# Shaping a nanobody against an ArsR-type helix-turn-helix protein

The target is an HTH arsR-type domain-containing protein, from a family known for DNA-binding regulators. Its binding site combines a helical surface with neighbouring strands and the loop that joins them.

Target sequence: MEPLLIYKALSNETRCQILSWLKNPENHFDEKPYLEQDLNFQVGVCVGDIQLKTGLAQSVISSYLLTMKKAGLLDSDRIGKWTYYRRNEKTIREFSEYVQNEL

Starting nanobody: DVQLVESGGGLVQPGGSLRLSCAASGFDLDIFPNGWFRQAPGKEREFIGSISSSSRRTFYAVSEKGRFTISRDNSKNTLYLQMNSLRPEDTAVYYCAAFLMGDEDDADYWGQGTLVTVSS

Computed backbone of the complex, before any changes:
């Protein structure tokens, strides 16, 4: 866990918002297409759905997701034709403990 | 300079085995999900399977039925495809790929491909 990378990743409103949406994806995204493919939000949220919700250009979302991935905040999987993103709860828990104990 | 370079392709007899390698440079493979595709002559590119960015979980296309195994060695920054019980219909160019925004049959980074020929 690299705290400076996390500070940098979280110093942007949209990147924080992405992390927040992924905490309870059923409140922000439609799960029906996932269930129809024998998936659910445990695999994460499709990158296309994230991009659509932000309304940002693909190059911007690509840069944001890369920044968050390098900070260790997200996990991702390719399943069939789509790439899915979810929170890395281990990293987030470690960061929470670091903030509580060291700052 | 992001690069993916496949190796290990060649001629193999039916029933044989082959291990493909994909060496990455300019980035760490474990930042992304990575996977393998193949394209037989005259056919569309076909997804074989993938490995997750951080959990080492693998997903395979149903057609592969346990003959192929994907693995990654992060210390060598290398992705592998172990292919067993090879058949003539496995003849194809095999590509490794890494995914950030990629959808359908596309990926963000591709290797150049390595040819596997299965014939007697």

Nothing here is measured: all structures and effects on binding are computed predictions. Residues are numbered sequentially along each chain, not by an antibody scheme. Each variant is compared with the baseline, the best design so far.

## The helical surface and the region around target R78

Does I31L retain, exceed or fall short of the baseline's binding? The binder's I31, in CDR1, hydrogen-bonds through its backbone to target K69. The variant is predicted to retain it, and the baseline stays. Leucine keeps that bond and reaches target K70, while binder L100 loses contact with target S62 and L65, so gain and loss may cancel.

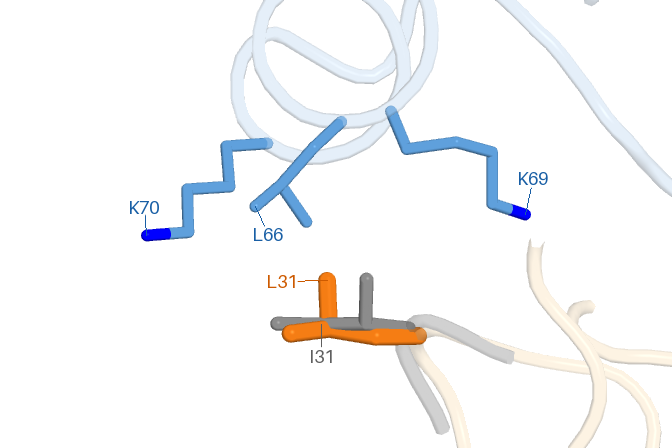
I31L beside target L66, K69 and K70, with the old side chain gray, the new one orange and target residues blue. Here and below, any dashes link polar atoms that lie close in one sampled model; some don't hold up in repeat predictions, and the text doesn't count them.

Does E104Y make the nanobody bind better? In CDR3, E104 uses its backbone to hydrogen-bond with target R78 and K81. No, predicted binding is worse. The variant cannot be placed reliably, but a bulky ring may fit poorly beside the target's loop.

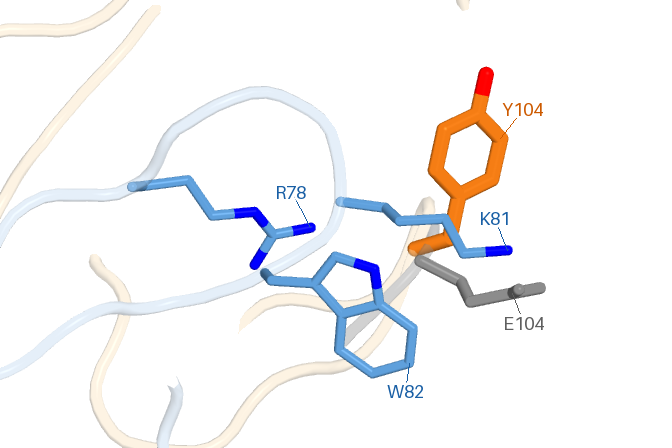
E104Y with target R78, K81 and W82.

Would F99L make the binder better? The ring of F99, in CDR3, lies against target R78. Probably not; it looks far worse, and no dependable binding geometry emerges. Aromatic faces pair well with arginine, an interaction that leucine presumably cannot replace.

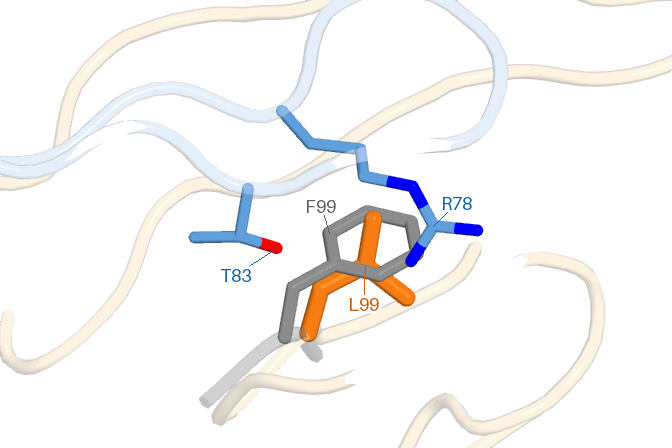
F99L with target R78 and T83.

Is binding preserved, improved or reduced following M101G? The binder's M101 rests against target V47, I61 and S62. It is greatly reduced in the prediction, which leaves the complex uncertain. Removing the side chain probably leaves this largely nonpolar patch uncovered.

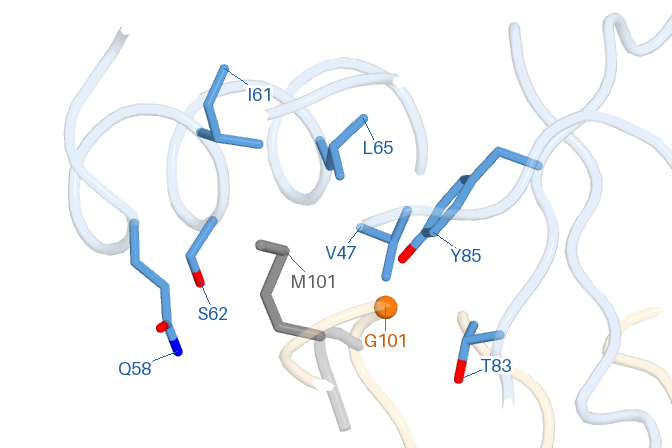
M101G laid onto the earlier design's pose, with target residues including V47, I61 and S62.

Does E104G match, exceed or fall short of the baseline? The binder's E104 holds target R78 and K81 through its main chain. The variant roughly matches it in predicted binding, so E104 stays. Glycine makes the same bonds, suggesting that the backbone does the work here and that tyrosine's problem is its own side chain.

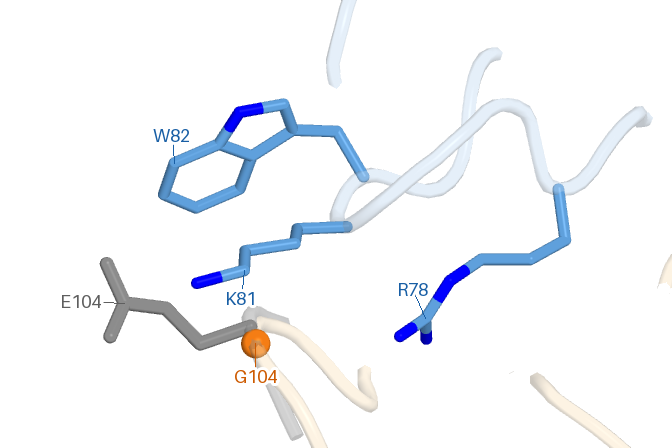
E104G with target R78, K81 and W82.

Does I31N strengthen binding? The backbone of binder I31 bonds to target K69. No, predicted binding is far weaker, with no trustworthy arrangement of the partners. Asparagine could offer the same backbone bond, so its contrast with leucine suggests that the position needs a nonpolar side chain.

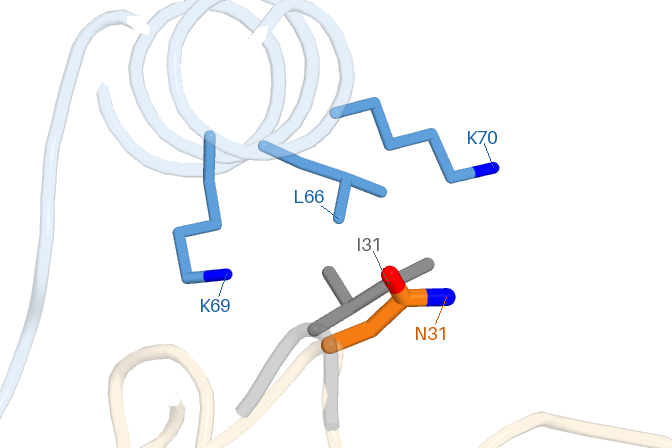
I31N with target L66, K69 and K70.

## CDR2 and the strand at target S76

Would S53G improve the binder? Its S53 hydrogen-bonds to target K69 and, through side chain and backbone alike, to the backbone of target S76. Probably not; the modelled variant looks far worse and has no clear placement. Losing the hydroxyl and loosening the loop are both plausible causes.

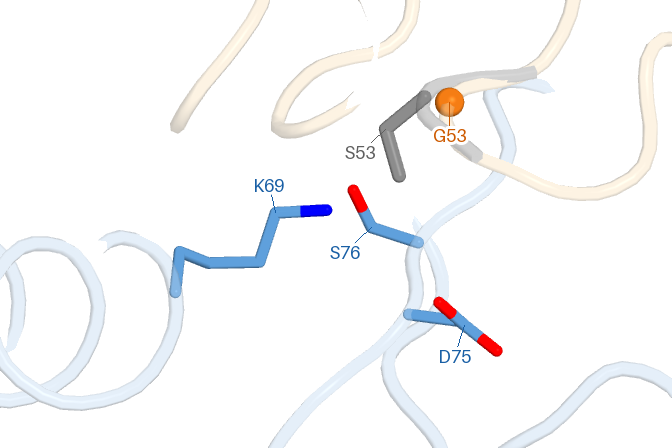
S53G with target K69, D75 and S76.

Does S53I leave binding preserved, improved or reduced? It replaces the same serine, bonded to target K69 and S76, with a branched hydrocarbon. Predicted binding is sharply reduced, and the new contacts cannot be read with confidence. Since a smaller and a larger residue both fare badly, serine's compact hydrogen-bonding side chain seems to matter.

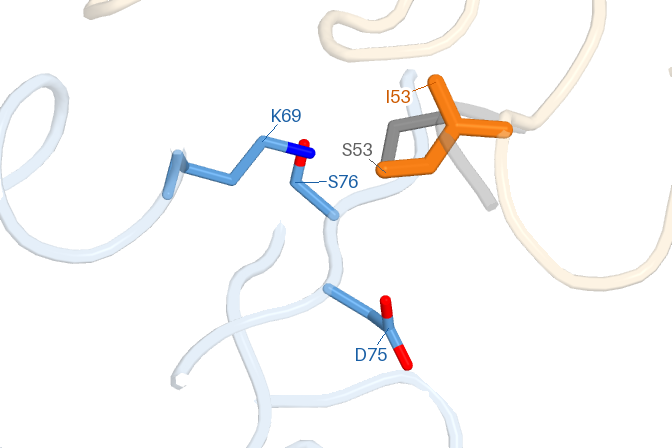
S53I with target K69, D75 and S76.

## CDR3 against the target's strands

Does G102A retain, exceed or fall short of the baseline's binding? The backbone of binder G102 bonds to target R78 and T83. The variant is predicted to exceed it and becomes the baseline. Alanine keeps the bond to R78 but loses that to T83, so the contacts do not explain the gain. Its methyl group may steady the loop.

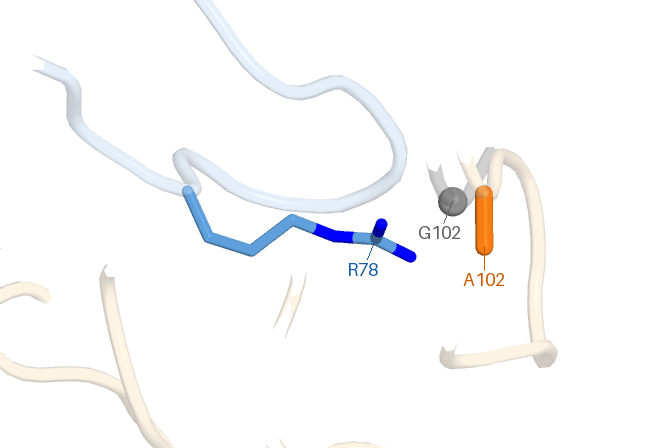
G102A with target R78.

Does adding F99Y give tighter binding? The mutation puts a hydroxyl on the binder ring that meets target R78. No, computed binding is far worse, and the docking is unreliable. An aromatic ring alone is apparently not enough; the hydroxyl may lack room or a polar partner.

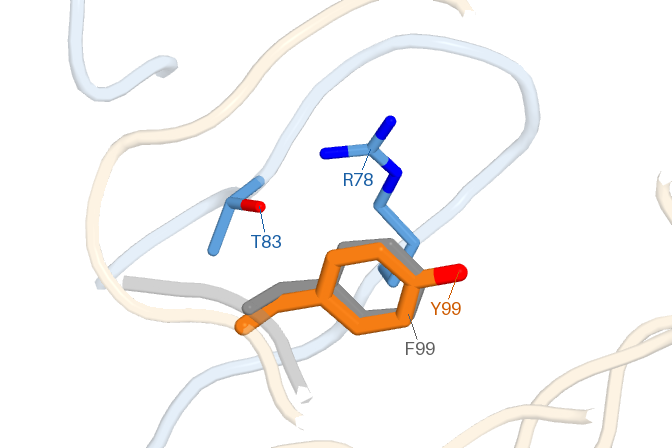
F99Y with target R78 and T83.

Would D103E make a better binder? The binder's D103 sits against target W82. Probably, yes: the prediction improves, and D103E joins G102A in the baseline. Glutamate still touches W82, and binder A102 regains the backbone bond to target T83. The longer side chain may let the loop settle more comfortably while keeping its charge.

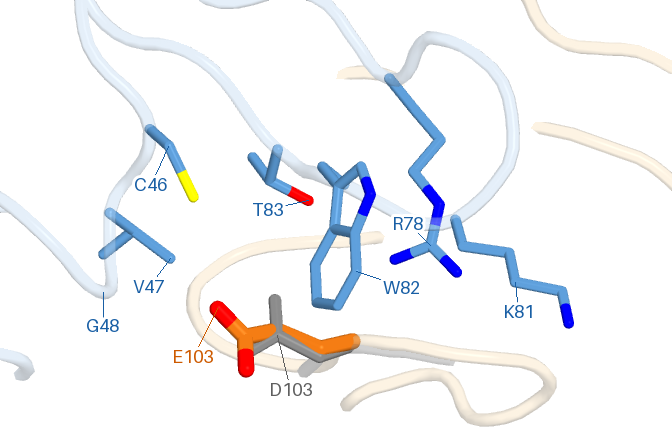
D103E with target residues including R78, K81, W82 and T83.

## CDR2 beside target D77

Is binding preserved, improved or reduced after S52T? The binder's S52 only grazes target S76 and D77. Predicted binding is reduced, so serine stays. Threonine presses against D77, but binder S53 loses its backbone pairing with target S76, binder F59 leaves D77, and binder A102 loses its bond to target T83. The added methyl group seems to nudge the interface out of alignment.

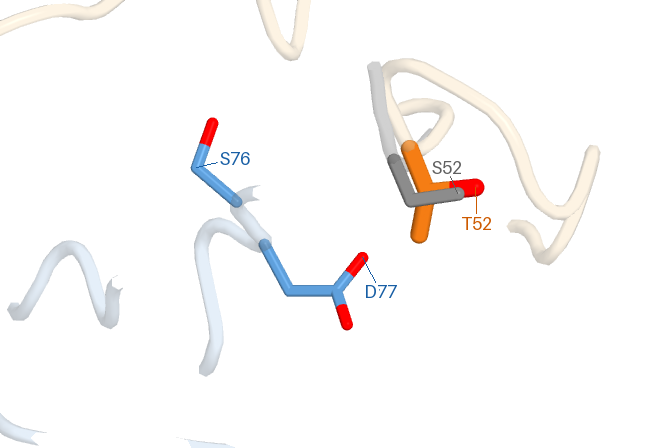
S52T with target S76 and D77.

## CDR1 and CDR3 around target L66 and R78

Does F32L equal, exceed or fall short of the baseline? In CDR1, F32 leans on target L66. The variant exceeds it in predicted binding, and F32L is carried forward with G102A and D103E. Leucine merely brushes target K69, so the contacts offer no explanation. A smaller nonpolar residue may suit the loop's own packing.

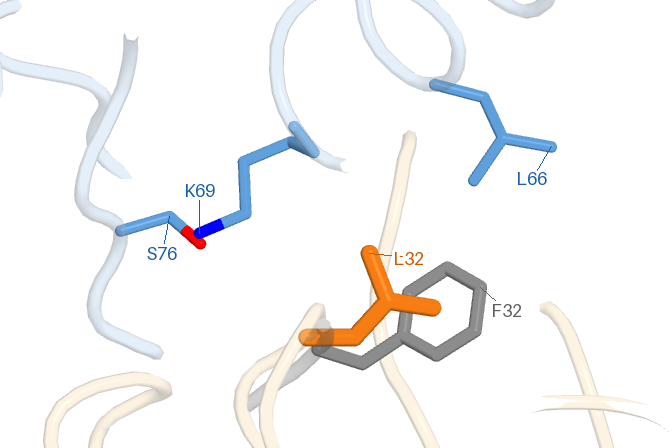
F32L with target L66, K69 and S76.

Does L32K help the nanobody bind? The binder's L32 has only glancing contact with target K69. No, binding is expected to be far worse, and no convincing complex forms in the model. Lysine may be repelled by K69, or may put a charge where a nonpolar group belongs.

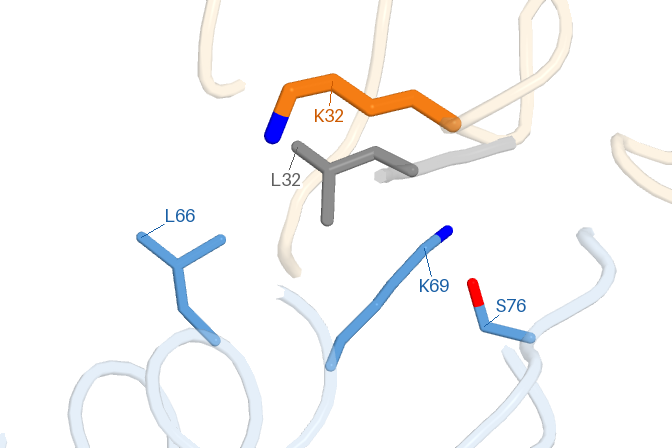
L32K with target L66, K69 and S76.

Would I31L improve the binder now that its neighbour is L32? The backbone of I31 still bonds to target K69. Probably not; predicted binding looks about unchanged, and I31 stays. Leucine keeps the bond and lies against target L66, K69 and K70, a reminder that added contact need not improve a design.

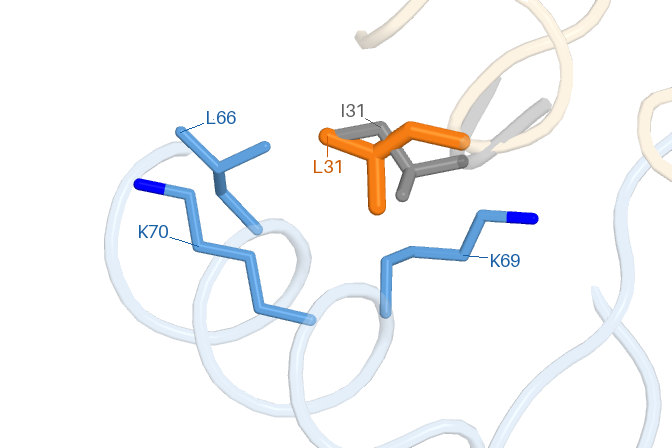
I31L with target L66, K69 and K70.

Is binding preserved, improved or reduced with F99Q? A polar amide replaces the binder ring that rests on target R78. Modelled binding is greatly reduced, with the variant's position left in doubt. Taken with leucine and tyrosine, this suggests a need for both phenylalanine's shape and its nonpolar character.

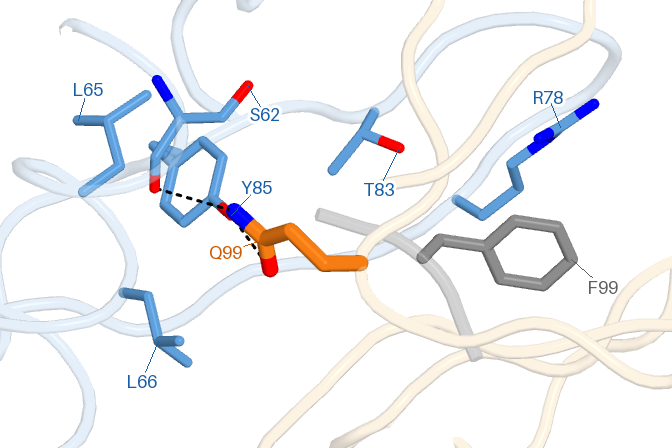
F99Q with target residues including L66, R78, T83 and Y85.

## The whole interface

The best design carries F32L, G102A and D103E. It is predicted to bind far better than the start, with moderate confidence in the modelled interface.

Final nanobody: DVQLVESGGGLVQPGGSLRLSCAASGFDLDILPNGWFRQAPGKEREFIGSISSSSRRTFYAVSEKGRFTISRDNSKNTLYLQMNSLRPEDTAVYYCAAFLMAEEDDADYWGQGTLVTVSS

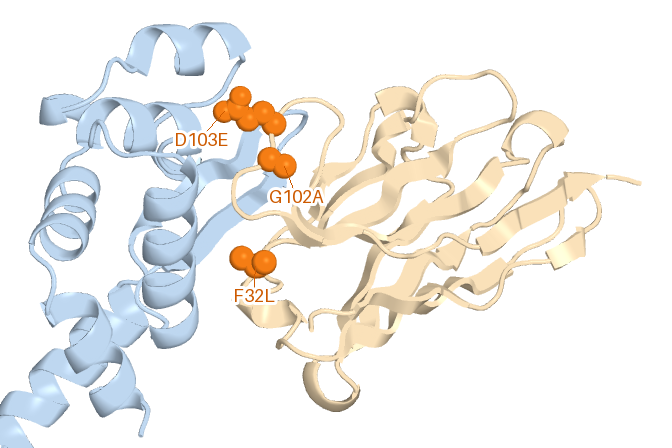
The final complex, with the target pale blue, the binder pale orange and side chains that differ from the start as orange spheres.

The predictions favor a binder that surrounds target R78, using the side chains of P33, F47, S50 and F99 and the backbones of A102, E104 and D106. Among the residues tried, position 99 needs phenylalanine and position 102 does better with alanine than glycine. Binder position 103, against target W82, favors glutamate over aspartate.

On the target's helices, the models favor nonpolar cover from binder L100 and M101, though only M101 is tested by mutation. In CDR1 they favor isoleucine or leucine at 31 and leucine at 32. In CDR2 they favor serine at 52 and 53, with S53 bonded to target K69 and S76.

The binder changes to avoid, according to the predictions, are asparagine at 31, lysine at 32, extra bulk at 52, loss of the hydroxyl at 53, replacement of F99, removal of the M101 side chain and tyrosine at 104.